Biochemist: Which surface of the target does this nanobody cover? The target is the protein component of ribonuclease P from Clostridia.

Target sequence: MTYNLYCIDLLQEVWGESEIIESLKKDSEFRRVYEEGRSTASSYLVLFWLKKGSDNNRFGFTVSKKVGTAVTRNKIKRRLKEIVRRWLSHLLKPGYDMVIIARPWVKSLNFYEIKQDLKKLFQEADLFTDRS

Starting nanobody: QVQLQESGGGLVQTGGSLRLSCKASGRLNVFDYVAWSRQAPGKQREFVASIEVLGGGTYYSGSVKGRFTVSRDNAKETVYLQMNDLKPEDSAVYYCAAKIDIILGGRGDDLGYWGRGTQVTVSS

Co-folded model of the target and the binder:
Amino acid sequence: MTYNLYCIDLLQEVWGESEIIESLKKDSEFRRVYEEGRSTASSYLVLFWLKKGSDNNRFGFTVSKKVGTAVTRNKIKRRLKEIVRRWLSHLLKPGYDMVIIARPWVKSLNFYEIKQDLKKLFQEADLFTDRS
Amino acid sequence: QVQLQESGGGLVQTGGSLRLSCKASGRLNVFDYVAWSRQAPGKQREFVASIEVLGGGTYYSGSVKGRFTVSRDNAKETVYLQMNDLKPEDSAVYYCAAKIDIILGGRGDDLGYWGRGTQVTVSS
Repeated sequence: MTYNLYCIDLLQEVWGESEIIESLKKDSEFRRVYEEGRSTASSYLVLFWLKKGSDNNRFGFTVSKKVGTAVTRNKIKRRLKEIVRRWLSHLLKPGYDMVIIARPWVKSLNFYEIKQDLKKLFQEADLFTDRS
Repeated sequence: QVQLQESGGGLVQTGGSLRLSCKASGRLNVFDYVAWSRQAPGKQREFVASIEVLGGGTYYSGSVKGRFTVSRDNAKETVYLQMNDLKPEDSAVYYCAAKIDIILGGRGDDLGYWGRGTQVTVSS
């Protein structure tokens, strides 16, 4: 089955459960993902991902200094975390450390547009499960 | 991962010109900018020029402004540094870096990939 991002959204909404994002903690963990991982980007977001030996997914979220104030940057970070949290159930392949970077132009997007752009990047990275 | 390879260095006489290339093995669009820096023997590495990957904005140090031009060829994933009116004080190893301008942990520094460098020697 070729999965459909629209169908993934509907399934997440139906089962709507709160999950805790496991985070990258140390600067060295972020640097490892940047240095050893693969990457893709849009005008709004950058995604790095690195396959590792364990099955858990971990996430780092960063926002460009040029986005604006700390308040604005934290708001964007929270939106990205909310999008990813909706995917944690059964939608993502296991075993990756991932870093998501918000670029300044992300400010021009509403929540839905950010979600669609991030989905496109995860799709390009082949990070969604194949449930056919 | 992206790897960077500088080329185009060499020996040139004062007043001459040289064009450096920084070729990426992957897509540059994941970075915010590409920067050229240089390091002469016994001196600290210094900023030379940069180009924003999106939008194409350019910046130059005062010592090279008006003489050097940074540009990018998107199709080739390559950034150029055109150096004109070269002076002996321009002699250095020139490095390119592809950088992301982010806040990382408690550190607000850029994170980037560096090339190995290319030597430019300007004879008097």

Structural biologist: It covers strands of the target and the neighbouring helices and loops, a surface mixing hydrophobic and basic side chains. All structures and binding effects here are computed, so experiments might show otherwise. Numbering runs sequentially along each chain, without an antibody scheme.

Biochemist: Compare each nanobody mutant with the incumbent, the best design so far. Are Val30Gln in CDR1 and Leu54Glu in CDR2 bad news for binding?

Structural biologist: Yes, predicted binding suffers. In the incumbent, Val30 rests against the target's Ser39, Thr40 and Ala41, and Leu54 against its Ser43 and Arg103. Polar replacements may spoil that packing, but the mutant cannot be placed reliably, so its contacts are unknown.

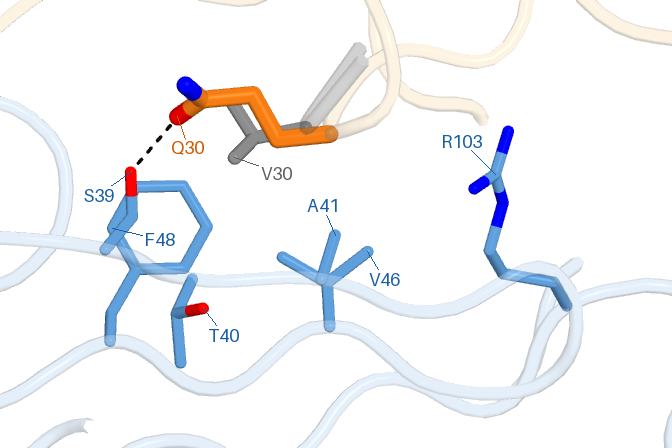
Val30Gln beside target Ser39, Thr40, Ala41 and Arg103, with the old side chain gray, the new one orange and target residues blue. Dashes in these pictures mark polar contacts in a single prediction; some don't hold up in repeat predictions, and the text doesn't count them.

Biochemist: Where does Val30Trp, with Leu104Arg in CDR3, stand against the incumbent?

Structural biologist: Behind it in predicted binding. Leu104 lies against the target's Asp27, Phe30, Arg31 and Tyr34, and no trustworthy pose shows where arginine would go. Tryptophan may be too bulky for the target strand beside Val30, though either change could be responsible.

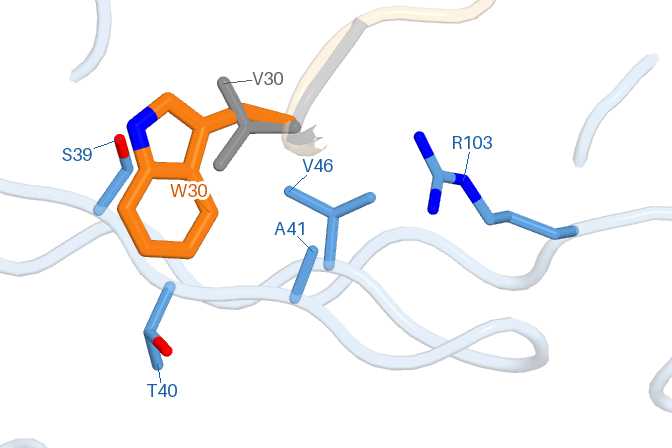
Val30Trp near target Ser39, Thr40 and Ala41, with the mutant laid onto the earlier design's pose.

Biochemist: How would Ile102Val and Leu111Tyr, both in CDR3, alter engagement?

Structural biologist: They greatly strengthen modelled engagement, and this mutant becomes the incumbent. Ile102 touches the target's Tyr34 and Ile101, whereas valine, one carbon smaller, meets its Thr62, Ser64 and Ile101. Tyr111 gives up leucine's contact with target Tyr34 and finds no stable partner, while binder Ile103 moves from target Lys65 to Tyr34 and Phe48. The loop seems to settle differently, but neither change can take sole credit.

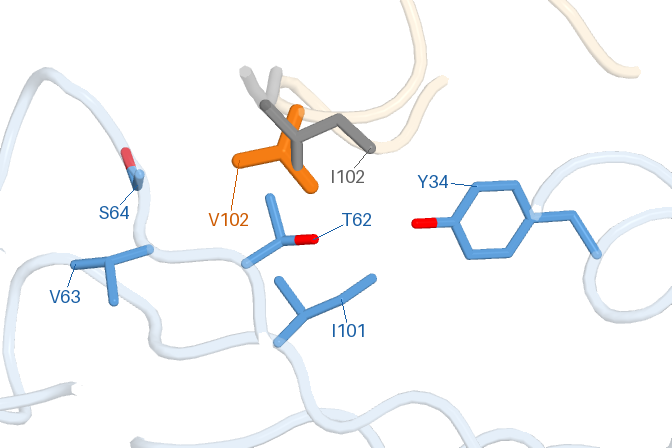
Ile102Val among target Tyr34, Thr62, Ser64 and Ile101.

Biochemist: Do Val102Ile and Tyr111Val hurt or help?

Structural biologist: They hurt predicted binding badly. Ile102 returns to the target's Tyr34 and Ile101, Val111 also touches Tyr34, and binder Ile103 swings back to target Lys65 and Arg73. This resembles the starting arrangement, suggesting that size at 102 helps set the loop's position, although 111 changes too.

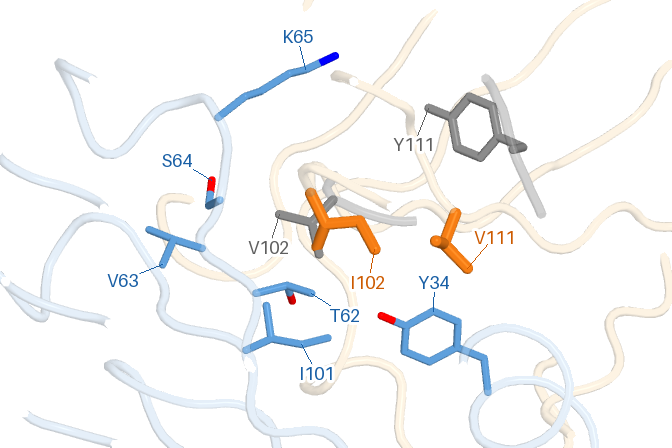
Val102Ile and Tyr111Val with target Tyr34, Thr62, Lys65 and Ile101.

Biochemist: What's the likely effect of Tyr33Asp in CDR1 with Ile100Thr in CDR3?

Structural biologist: A large loss in binding is expected. Tyr33 only grazes target Lys66, while Ile100 sits against target Phe48. The smaller, polar threonine may cover that ring poorly, but without a dependable model of the complex, this remains an inference.

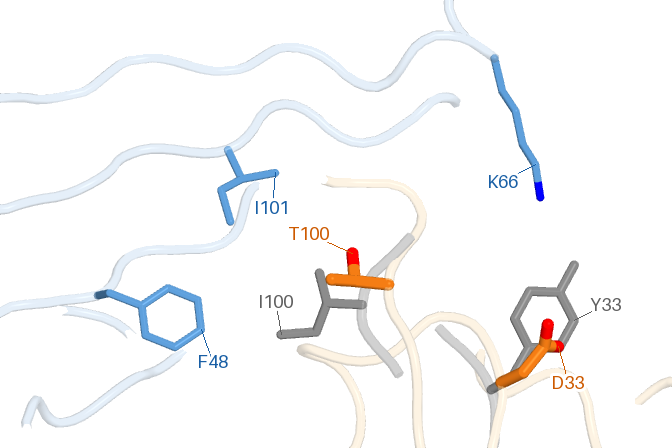
Ile100Thr and Tyr33Asp with target Phe48, Lys66 and Ile101.

Biochemist: Are Asn29Trp and Val30Trp in CDR1 bad news?

Structural biologist: Yes, computed binding suffers greatly. Asn29 hydrogen-bonds to the backbone of target Ala41, Val30 lies along the same strand, and both use their backbones to bond to target Arg103. The mutant has no reliable placement. Two large rings plausibly crowd this close approach.

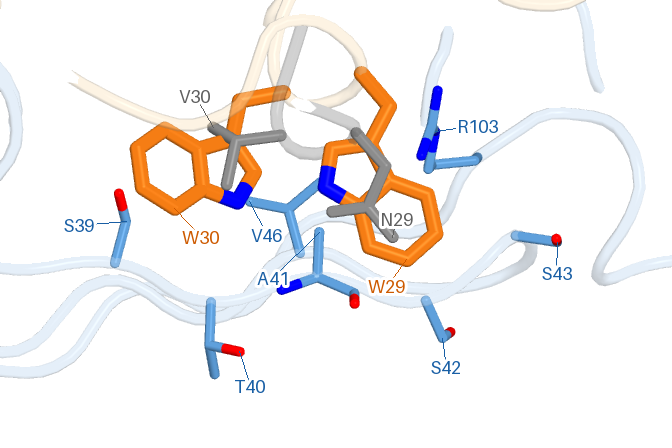
Asn29Trp and Val30Trp beside target Ser39 through Ser43, Val46 and Arg103.

Biochemist: Where do the CDR3 changes Ile100Trp and Tyr113Met leave us?

Structural biologist: Far behind the incumbent, by prediction. Trp100 keeps target Phe48 and adds its Tyr34 and Ile101. Met113 meets target Glu35, where tyrosine only brushes Tyr34 and Phe48. But the nanobody shifts, and its Val30 loses the backbone bond to target Arg103. The extra bulk may buy local contacts at the expense of overall fit.

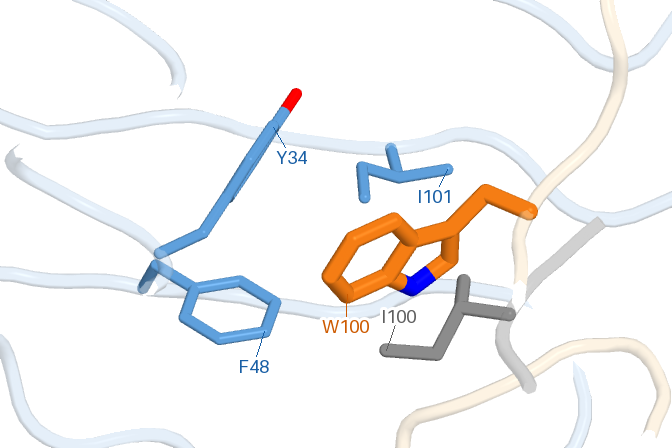
Ile100Trp with target Tyr34, Phe48 and Ile101.

Biochemist: How would Val102Pro and Ile103Asp affect engagement?

Structural biologist: They sharply weaken predicted engagement, leaving no convincing pose. In the incumbent, Val102 meets target Thr62, Ser64 and Ile101, and Ile103 meets target Tyr34, Phe48 and Ile101. Proline restricts the backbone, and aspartate is costly to bury among hydrophobic groups, so either could unseat the loop.

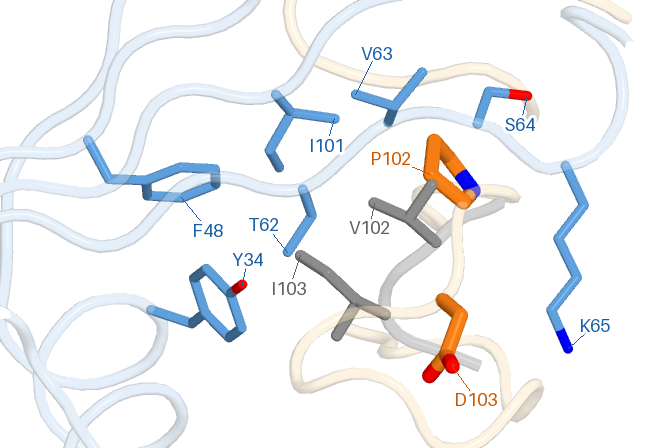
Val102Pro and Ile103Asp among target Tyr34, Phe48, Thr62, Ser64 and Ile101.

Biochemist: Do Asp101Asn and Leu104Arg in CDR3 hurt or help?

Structural biologist: They help predicted binding, and both carry forward into a new incumbent. Leu104 has no consistent partner by now. Arginine forms a salt bridge with target Asp27, hydrogen-bonds to the backbone of Lys25 and lies against Phe30 and Thr62, while its own backbone bonds to target Tyr34 and Thr62. Binder Ile103 also gains a backbone bond to Thr62. Asn101 trades aspartate's salt bridge with target Lys66 for glancing contacts.

Arginine's long stem and charged tip seem to suit this site. Still, its effect is not isolated, and the earlier mutant pairing it with Val30Trp falls behind.

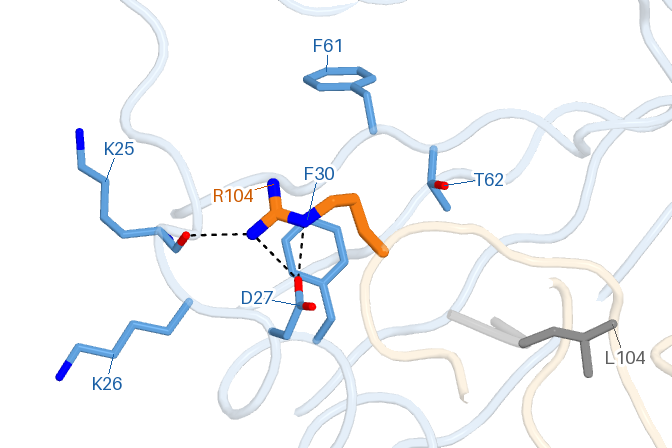
Leu104Arg near target Lys25, Asp27, Phe30 and Thr62, with the old binder laid onto the new pose.

Biochemist: What should we expect from Asn29Trp with Tyr111Val?

Structural biologist: A large predicted loss. Trp29 spreads over target Ala41, Ser42 and Ser43 but lacks asparagine's hydrogen bond to the Ala41 backbone, and binder Asp32 loses its salt bridge to target Arg103. In this incumbent, Tyr111 reaches target Arg31 and Tyr34, whereas valine reaches only Tyr34. The new packing apparently cannot repay those losses.

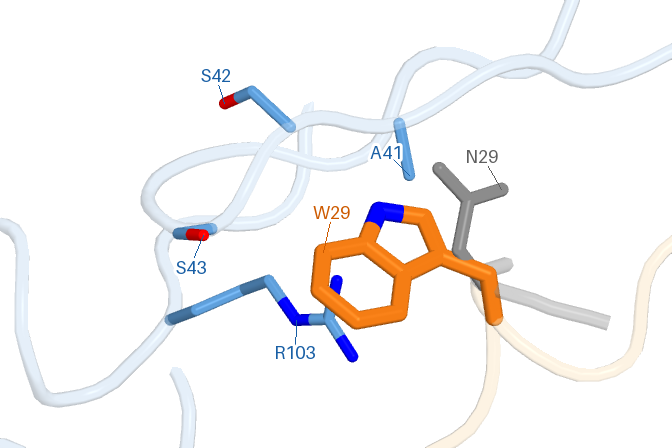
Asn29Trp beside target Ala41, Ser42, Ser43 and Arg103.

Biochemist: Is Ile100Leu with Ile103Phe bad news?

Structural biologist: Yes, modelled binding falls steeply. Leu100 keeps target Phe48 but exchanges Tyr34 for Ile101, and Phe103 meets target Lys65 and Arg73 without isoleucine's backbone bond to Thr62. Binder Asn29 also loses its bond to target Ala41. Both replacements are hydrophobic, so shape probably matters here.

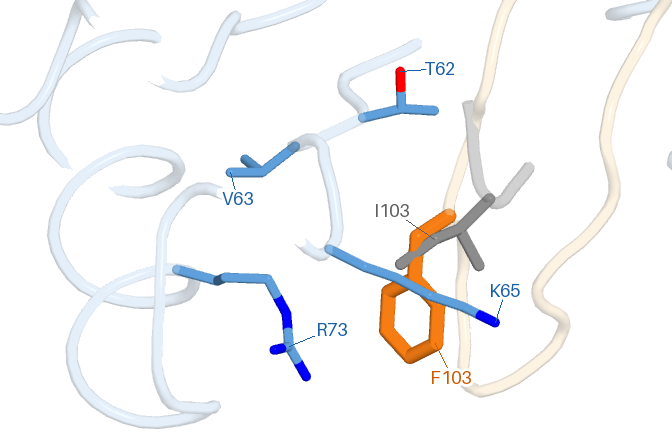
Ile103Phe with target Thr62, Val63, Lys65 and Arg73.

Biochemist: Where does Asn29Arg, with Gly105Ser in CDR3, stand?

Structural biologist: Far behind the incumbent in the predictions. Arg29 bonds to target Ser43 instead of Ala41. Gly105 skims the target helix from Asp27 to Tyr34, while serine only grazes target Lys77. Binder Ile103 and Arg104 lose their backbone bonds to the target, perhaps because the loop needs a turn that glycine adopts more easily.

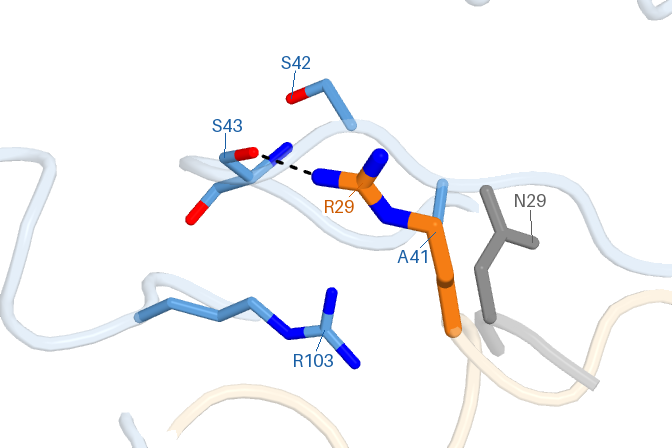
Asn29Arg beside target Ala41, Ser42, Ser43 and Arg103.

Biochemist: How would Gly105Leu and Asp109Glu in CDR3 alter engagement?

Structural biologist: They greatly weaken computed engagement. Leu105 finds no lasting contact. Asp109 lies against target Lys65, but glutamate ends up near target Asp27, where like charges may repel. Binder Ile100 and Val102 both lose target Tyr34, which suggests a disturbance along the loop.

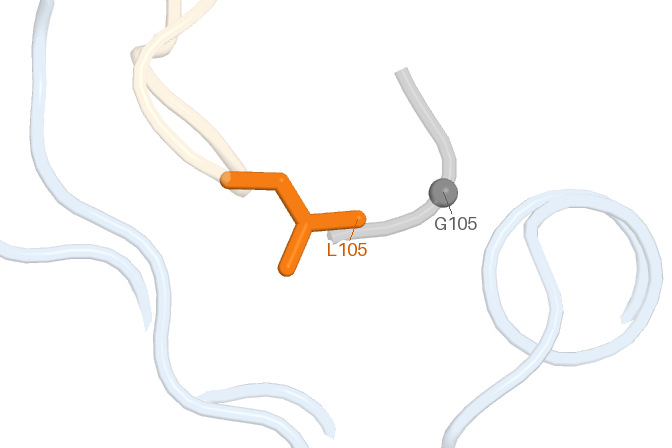
Gly105Leu, with the old binder laid onto the new pose and no target residue close enough to draw.

Biochemist: Does Leu54Asp with Ile100Trp hurt or help?

Structural biologist: It is predicted to hurt severely. Leu54 leans on target Arg103, and Ile100 on target Tyr34 and Phe48. Aspartate might seem a natural partner for arginine, but no credible pose supports that pairing. Lost packing at 54 or excess bulk at 100 would each fit the earlier mutants.

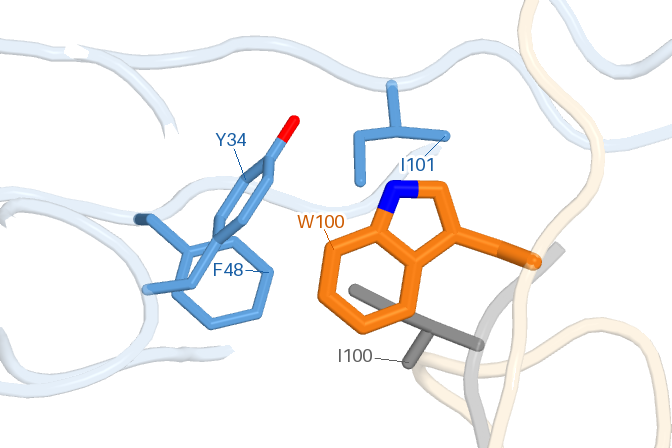
Ile100Trp among target Tyr34, Phe48 and Ile101.

Biochemist: What's the likely effect of Phe31Ile in CDR1 with Asp109Glu?

Structural biologist: Likely a large loss, according to the prediction. Phe31 bonds to target Arg103 through its backbone, which isoleucine could also do, and glutamate keeps the charge of Asp109, a neighbour of target Lys65. The mutant's placement is uncertain, and the contacts don't explain the result.

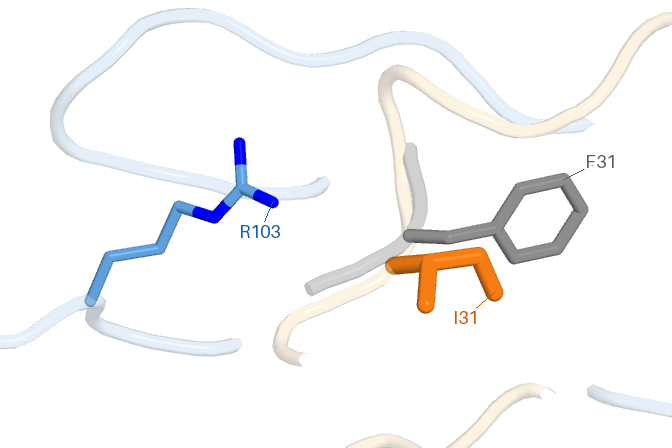
Phe31Ile beside target Arg103.

Biochemist: Are Gly105Phe and Tyr111Leu bad news?

Structural biologist: Yes, expected binding suffers heavily. Phe105 gains packing against target Lys25, Lys26 and Phe30, but binder Arg104 loses its bond to the Lys25 backbone, and Ile103 its bond to target Thr62. Leu111 keeps target Tyr34 and loses Arg31. The new ring may intrude on arginine's site, though the change at 111 could also contribute.

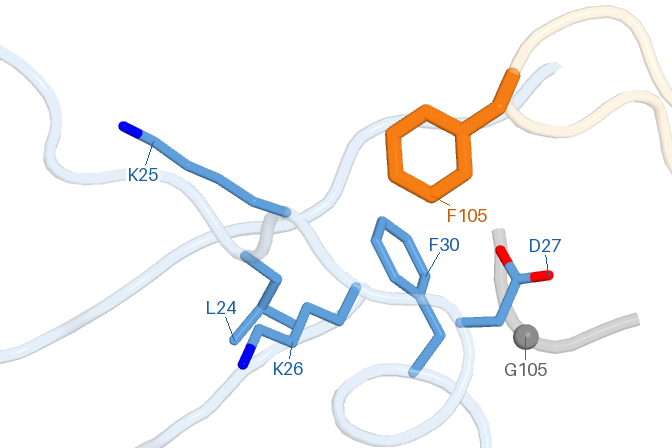
Gly105Phe near target Lys25, Lys26, Asp27 and Phe30, with the old binder laid onto the new pose.

Biochemist: Where does Leu54Ile with Val102Thr stand?

Structural biologist: Far behind the incumbent in predicted binding. Ile54 keeps only a faint contact with target Arg103. Threonine is about valine's size, but it hydrogen-bonds to the backbone of target Lys65 instead of lying against Tyr34, Thr62 and Ile101. Binder Ile103 loses its bond to target Thr62 too, so the hydroxyl may draw the loop out of place.

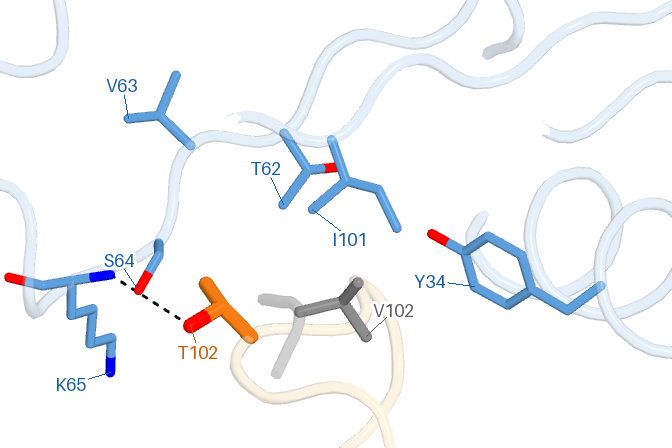
Val102Thr among target Tyr34, Thr62, Lys65 and Ile101.

Biochemist: Which design is best overall?

Structural biologist: The one carrying Asp101Asn, Ile102Val, Leu104Arg and Leu111Tyr. It is predicted to bind far better than the start, and its interface is modelled with confidence.

Final nanobody: QVQLQESGGGLVQTGGSLRLSCKASGRLNVFDYVAWSRQAPGKQREFVASIEVLGGGTYYSGSVKGRFTVSRDNAKETVYLQMNDLKPEDSAVYYCAAKINVIRGGRGDDYGYWGRGTQVTVSS

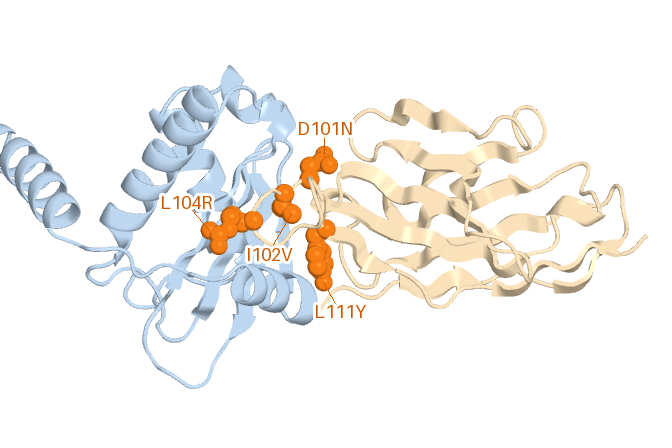
The final complex, with the target pale blue, the binder pale orange and side chains that differ from the start as orange spheres.

Biochemist: So what does this target want from a binder?

Structural biologist: The changes come in pairs, so preferences at single positions are inferences. In CDR1, the predictions favor compact side chains: Asn29 bonding to target Ala41, and Val30 against target Ser39, Thr40 and Phe48. Target Arg103 is held by the binder's backbone from 29 to 31, its acidic Asp32 and its hydrophobic Leu54.

In CDR3, they favor isoleucine at 100 against target Tyr34 and Phe48, a small nonpolar valine at 102, and isoleucine at 103 with its backbone bonded to target Thr62. They also favor arginine at 104 reaching target Asp27, accompanied by Asn101, flexible glycine at 105, aspartate at 109, and tyrosine at 111 spanning target Arg31 and Tyr34.

They disfavor added bulk at 29, 30, 100 and 105, acids at 54, and polar replacements at 100, 102 and 103. Above all, they warn against extra packing that costs the hydrogen bonds holding the loops against the target.